# Reading the interface of a minibinder against a Nif11 domain protein

## The target surface

The binder covers a patch of short helices and connecting loops on a Nif11 domain-containing protein from Thermoleophilia. Leucine and valine side chains offer nonpolar surface there, and exposed stretches of backbone offer partners for hydrogen bonds.

Target sequence: MKVYHPKAKTSVETIRRFGELADRGGDAGVAAEAWANAGFDDSMTARWLEARCFDPDAARALTDLGVNPEQAAVRTPDGGDYLDTVGYKVANGDLTAGGGHARSLSSR

Starting minibinder, 80 residues: QNPPPPKTPEEREEKERQQAEVQQLLLNVVENAVKKGNLSGLPELLSRILHAYASAYGFSEEDVESIRRNVDEHRRRMLQ

Structure prediction before any mutation:
Amino acid sequence: MKVYHPKAKTSVETIRRFGELADRGGDAGVAAEAWANAGFDDSMTARWLEARCFDPDAARALTDLGVNPEQAAVRTPDGGDYLDTVGYKVANGDLTAGGGHARSLSSR
Amino acid sequence: QNPPPPKTPEEREEKERQQAEVQQLLLNVVENAVKKGNLSGLPELLSRILHAYASAYGFSEEDVESIRRNVDEHRRRMLQ
């Protein structure tokens, strides 16, 4: 992605509203900084987390391509009620090897 | 395994609306990617998005292939 985005602000409080999935790596401060560095404020970060896109780099890539969080929030119920949205499946595919690999590479 | 075909006119209209919505979203992704000059990995990204929506809305393989062909044709035309 070649487009530069100014840093914005995402608070730790916003990250904590969405629990352990949102603080990827176990640190809400690190997660808040990553969302801010991707150019998202509290409102936009919350909208992407509601879409279950828990990777700010994926959210930024989708945003830059004209996909909004509500488009990504469409549920994929054929895998069960606790499974993915479109946003999660797109972001998770970018972050995991081999499609079915459970170990995440997003700890960078 | 393909989902069962729509049984009523209302189900058919909803499926067609969902397919058009997904196709338009993918066309917008292509247009934005071309405008920004970032085409690296675009076919793979388009495929991931299409299959995620196919799972969400229950598109058949034939529907997925139709959307894929239309989006690929648009992409090739924009790159000429």

Two binder helices meet this patch in the starting design. On helix 1, L25 rests against target Q71, V29 and N32 against target L65, and K36 against target D64. On helix 2, R48 reaches target G93, while A52, Y53, S55, A56 and Y57 cover the region of target V74, T76, D78, V86 and K89.

All structures and all shifts in binding described here are computed, and none has been checked by experiment. Each candidate is made from the current lead, the best design so far, and is compared with it.

## Helix 1 and the loop that follows

What happens when L25H and V29L are made together in binder helix 1?

Prediction: The pair is predicted to be strongly deleterious. In the current lead, L25 lies against target Q71 and V29 against target L65, but the candidate has no reliable bound arrangement. Histidine brings a polar ring in place of an aliphatic side chain, and leucine reaches farther than valine. Either could spoil a close fit, and their effects cannot be separated. The starting design remains the current lead.

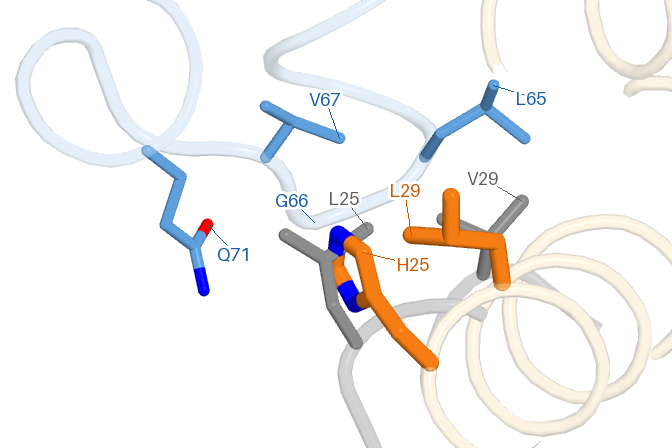
Binder changes L25H and V29L beside target L65, G66, V67 and Q71, with old side chains in gray, new ones in orange and target residues in blue. These views use one predicted model apiece and draw its polar contacts as dashes; the text counts only contacts that most of the models share.

How does N38M, in the loop between the binder helices, affect the design?

Prediction: This change is predicted to be strongly beneficial. N38 has no lasting contact with the target, whereas M38 settles against target D64 and L65. Nearby, binder K36 trades its packing against D64 for a hydrogen bond to that residue's backbone. The long, flexible, nonpolar methionine probably helps by covering more of L65, extending the patch begun by helix 1. N38M is carried forward.

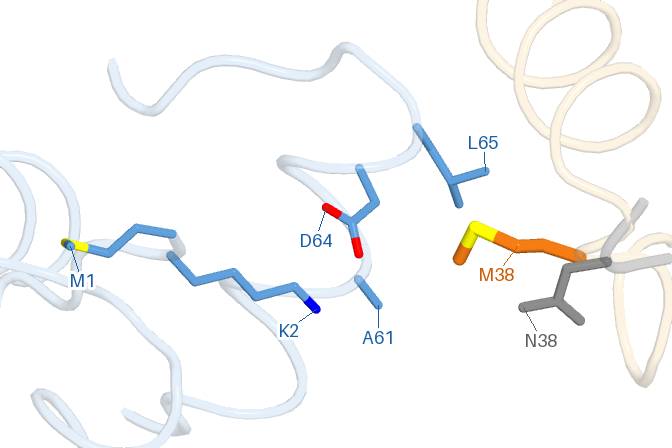
Binder change N38M with target M1, K2, A61, D64 and L65.

What does K36N do at the end of binder helix 1?

Prediction: It is predicted to be neutral. Like lysine, asparagine hydrogen-bonds to the backbone of target D64, and it also touches target V3. Elsewhere, binder A52 loses contact with target K89, and binder S55 loses its hydrogen bond to target D78. Gains and losses may cancel, and a positive charge at position 36 appears dispensable. The current lead keeps K36.

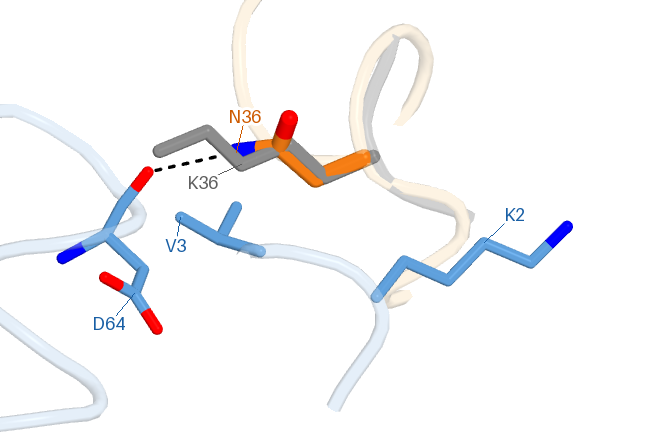
Binder change K36N near target K2, V3 and D64, with the old binder laid onto the new pose.

## Helix 2 and its neighbors

How does the binder fare with Q18H in helix 1 and Y53L in helix 2?

Prediction: Together they are predicted to be beneficial. Position 18 makes no steady target contact before or after. Y53 hydrogen-bonds to the backbone of target Q71 and lies against target V74 and V86, while the smaller L53 keeps only V74.

The binder also shifts on the surface. Its M38 now reaches target G98, its S40 forms a backbone-to-backbone hydrogen bond with G98, and its L45 meets target A97. In exchange, binder A52 leaves target V86 and K89, and binder S55 loses its bond to target D78. Removing the bulky ring may let the binder settle toward the target loop around G98, although a contribution from Q18H cannot be excluded. Both changes enter the current lead.

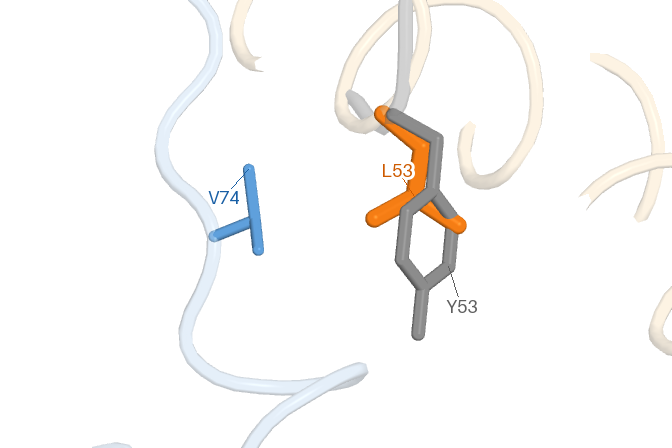
Binder change Y53L beside target V74, with the old binder laid onto the new pose.

What follows from G41Y in the binder loop leading into helix 2?

Prediction: The change is predicted to be strongly deleterious. G41 only grazes target T96, and with tyrosine there the binder has no dependable placement. A large ring may not fit so near the target loop, or the binder loop may need a backbone shape that glycine adopts most easily. G41 stays.

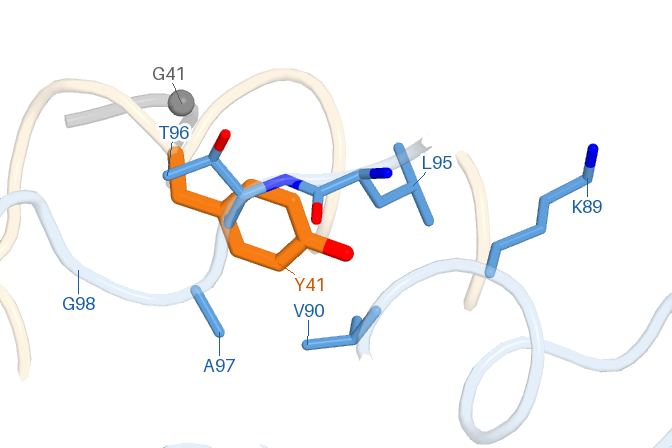
Binder change G41Y laid onto the earlier pose, among target K89, V90 and L95 through G98.

What is the effect of pairing L45S with A52I in binder helix 2?

Prediction: This combination is predicted to be strongly deleterious. In the current lead, L45 contacts target A97 and A52 contacts target V74; the candidate yields no convincing complex. Serine removes nonpolar surface at one site, while isoleucine adds branched bulk where a methyl group already reaches the target. Either could be responsible, and neither is kept.

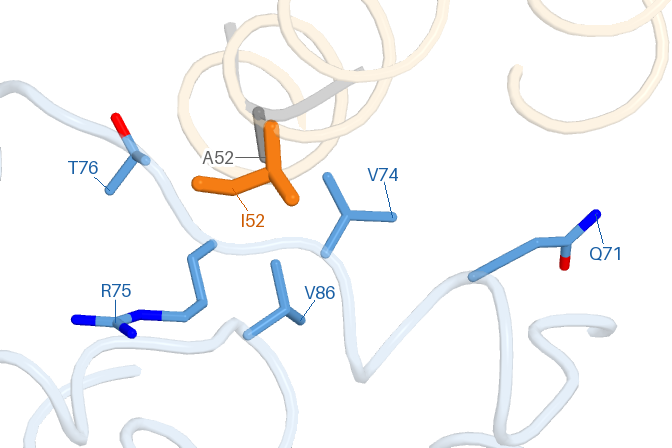
Binder change A52I laid onto the earlier pose, near target Q71, V74, R75, T76 and V86.

How do the adjacent changes R48T and I49Q play out in binder helix 2?

Prediction: They are predicted to be beneficial as a pair. R48 lies against target K89 and L95, bringing its positive charge close to that of the lysine. The uncharged T48 retains only the L95 contact. Q49 preserves the contact that isoleucine makes with target V86 and adds a hydrogen bond to the backbone of target Q71. Binder L45 also gains contact with target L62.

Relief of charge repulsion and a new partner for the Q71 backbone are both plausible reasons, though neither is tested alone. This candidate becomes the current lead.

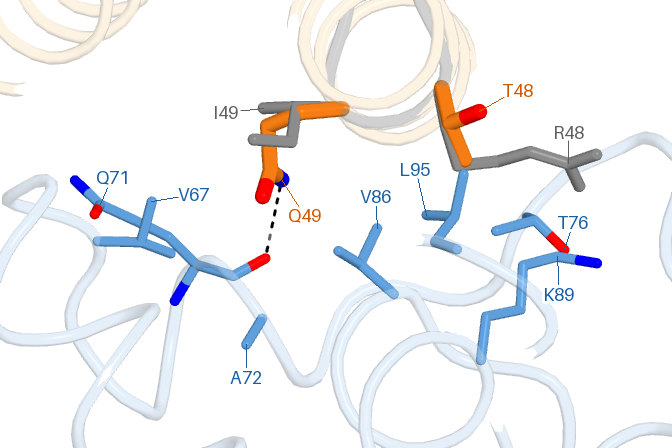
Binder changes R48T and I49Q with target residues including Q71, V86, K89 and L95.

## The binder loop and the flanking helices

What results from A33I in binder helix 1 together with L39V in the loop?

Prediction: The outcome is predicted to be strongly deleterious. A33 only brushes target L65, and L39 only brushes target G98, yet the candidate cannot be placed with confidence. Such light contacts do not explain the result well. Isoleucine might crowd L65, or valine might alter the shape of the binder loop. The current lead is unchanged.

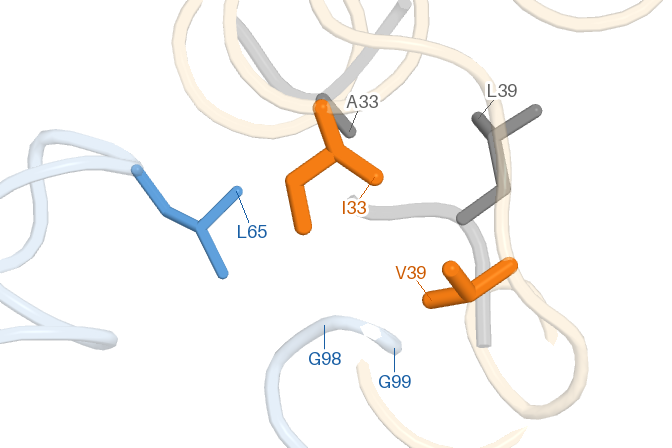
Binder changes A33I and L39V laid onto the earlier pose, near target L65, G98 and G99.

Where does a candidate with S40T in the binder loop and S55A in helix 2 stand?

Prediction: These changes are predicted to be neutral. T40 keeps the backbone hydrogen bond with target G98 and adds contacts with target T96 and G99, with no evident net gain. A55 rests on target P77 just as serine does. Since neither original contact obviously needs a serine hydroxyl, the tolerance makes chemical sense. Both serines stay in the current lead.

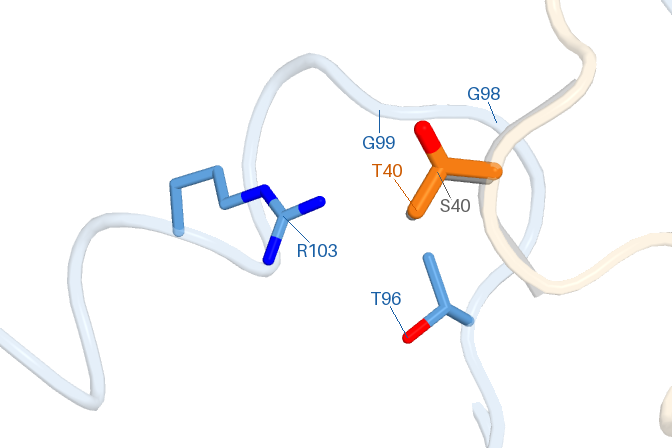
Binder change S40T with target T96, G98, G99 and R103.

What about L53M in binder helix 2?

Prediction: Methionine here is predicted to be neutral. L53 by now makes only glancing contact with target V74, and M53 is similarly light on target Q71 and V74. Binder L45 loses its contact with target L62. The two nonpolar side chains are alike in size and seem to serve about equally, so L53 is retained.

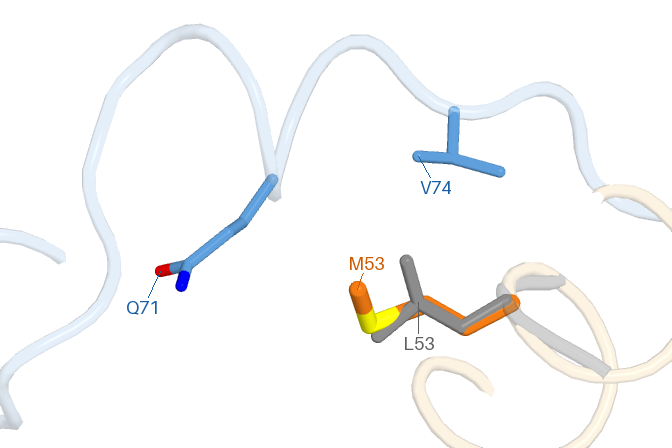
Binder change L53M beside target Q71 and V74.

How does the design respond to S40I in the binder loop plus A52W in helix 2?

Prediction: The two together are predicted to be strongly deleterious. S40 bonds through its backbone to target G98, and A52 sits against target V74 and T76, but no trustworthy pose remains after the changes. Tryptophan is the likelier cause, because it is far larger than alanine and position 40 already accepts a branched threonine. That remains an inference, as both residues change at once. Neither is adopted.

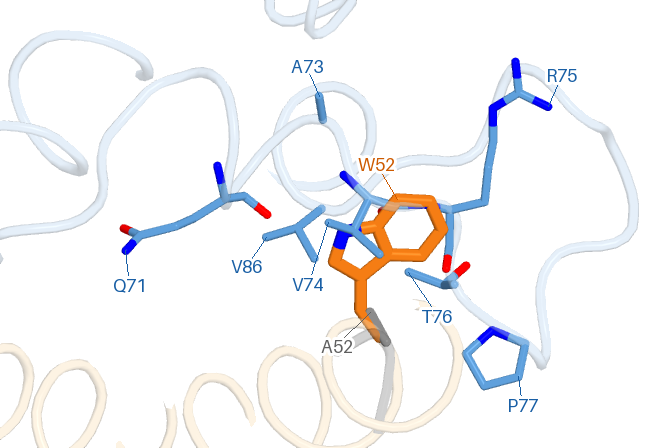
Binder change A52W laid onto the earlier pose, among target residues including V74, T76, P77 and V86.

What comes of combining L25Y in binder helix 1 with L53A in helix 2?

Prediction: This pairing is predicted to be strongly deleterious. L25 lies against target Q71 and L53 skims target V74, whereas the candidate finds no well-defined position. As with L25H, a ring replaces leucine at position 25, which hints at a poor match to the surface there. Alanine at position 53 could also leave a gap in the packing. The current lead keeps both leucines.

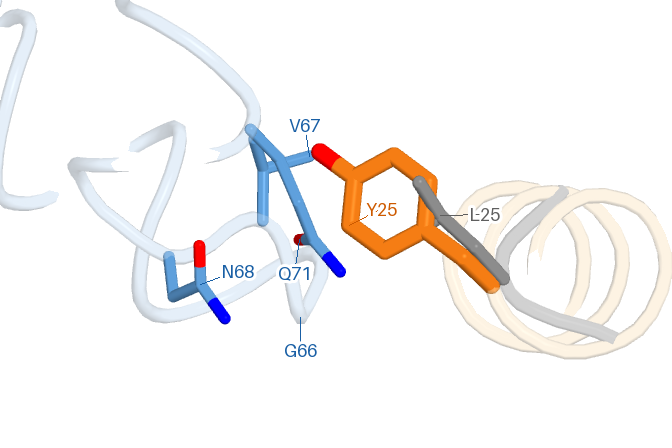
Binder change L25Y laid onto the earlier pose, near target G66, V67, N68 and Q71.

What do E44P and H51Y do in binder helix 2?

Prediction: They are predicted to be strongly deleterious. E44 scarcely reaches target L95 and H51 rests on target P77; with both replaced, the bound arrangement becomes uncertain. Proline lacks a backbone amide hydrogen and may distort the helix, while tyrosine may be too long for the space beside P77. The cause is unresolved, and the current lead stands.

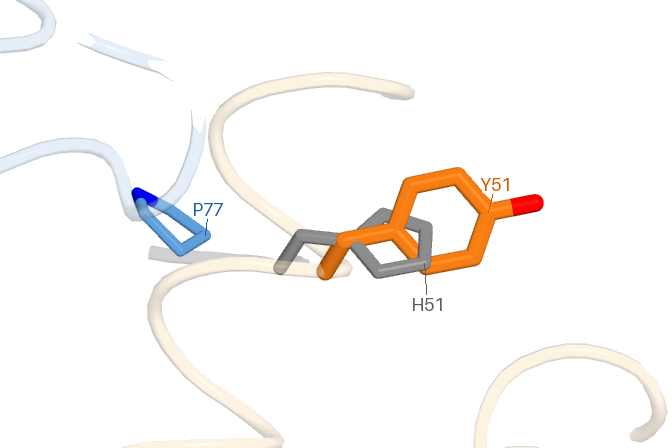
Binder change H51Y laid onto the earlier pose, beside target P77.

How does S40E in the binder loop compare with the current lead?

Prediction: Glutamate is predicted to be neutral. E40 maintains the backbone hydrogen bond that serine makes with target G98 and also lies against target T96 and G98, while binder L45 loses touch with target L62. Taken with S40T, this suggests that position 40 contributes mainly through its backbone. S40 stays.

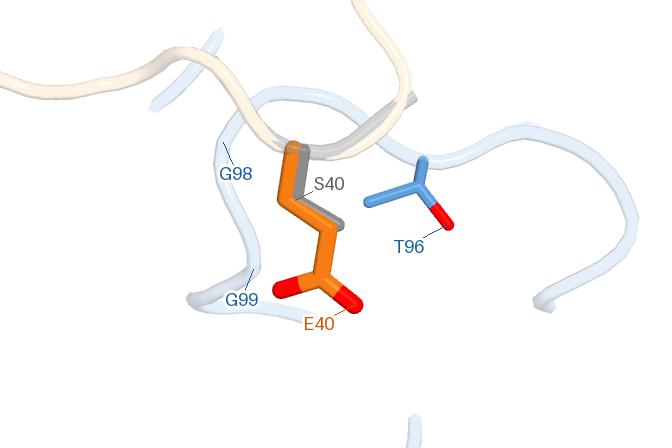
Binder change S40E with target T96, G98 and G99.

## The helix 1 face at target L65

What happens with N32H in binder helix 1 and A56W in helix 2?

Prediction: The combination is predicted to be strongly deleterious. N32 both lies against target L65 and hydrogen-bonds to its backbone, while A56 just grazes target V74. The candidate has no credible docked pose. Histidine may fail to reproduce the geometry of the asparagine bond, and tryptophan may collide with the target near V74. Neither change is carried forward.

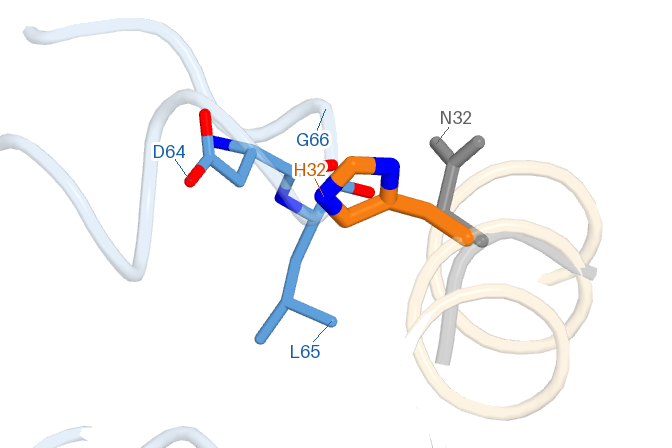
Binder change N32H laid onto the earlier pose, near target D64, L65 and G66.

What is the result of Q1N at the binder's N terminus with N32Q in helix 1?

Prediction: These changes are predicted to be strongly deleterious. Q1 has no steady target contact, whereas N32 has its hydrogen bond and packing with target L65, and the candidate cannot be reliably positioned. Suspicion therefore falls on N32Q, although it is not isolated. Glutamine carries the same amide one methylene farther out, which may be enough to misplace the bond. The current lead is retained.

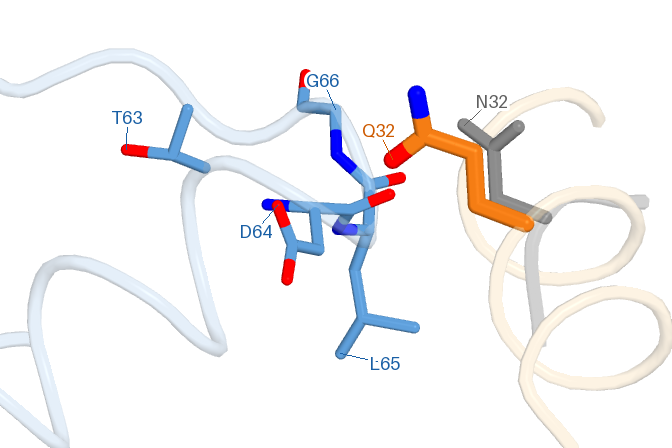
Binder change N32Q laid onto the earlier pose, near target T63, D64, L65 and G66.

## The whole interface

The best design in the series carries Q18H, N38M, R48T, I49Q and Y53L. Relative to the start, this set is predicted to be strongly beneficial, and its interface is modelled with confidence.

Final sequence: QNPPPPKTPEEREEKERHQAEVQQLLLNVVENAVKKGMLSGLPELLSTQLHALASAYGFSEEDVESIRRNVDEHRRRMLQ

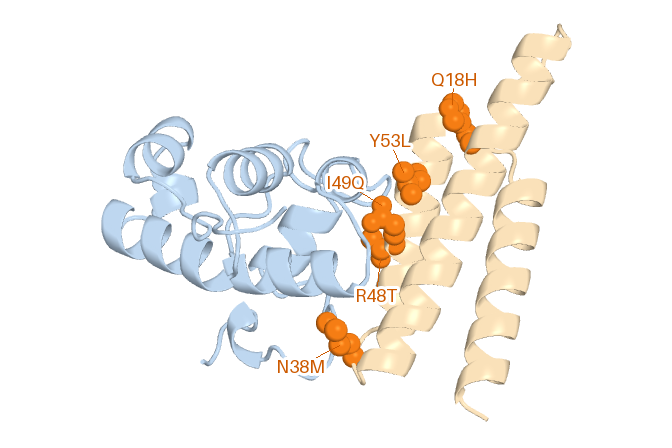
The whole final complex, with the target in pale blue, the binder in pale orange and side chains that differ from the start as orange spheres.

The predictions favor a binder that surrounds target L65, using a compact valine at position 29, an asparagine at 32 that bonds to the target backbone, and a methionine at 38. M38, the only improvement traced to a single change, spans target A61, D64, L65 and G98. Binder L25 covers target Q71, while binder positions 36 and 40 bond to the backbone of target D64 and G98, respectively, and accept some variety in side chain.

Along helix 2, they favor a nonpolar L45 against target L62 and A97, an uncharged T48 against target L95, and a Q49 that touches target V86 while bonding to the Q71 backbone. A small A52 fits against target V74 and T76. Binder H51 and either serine or alanine at 55 cover target P77, and leucine or methionine suits position 53.

The predictions argue against tyrosine in place of binder G41. With less certainty, because the evidence comes from paired changes, they also disfavor rings at binder position 25, histidine or glutamine at 32, extra bulk at 33, 52 or 56, proline at 44, very small side chains at 45 or 53, and a positive charge beside target K89.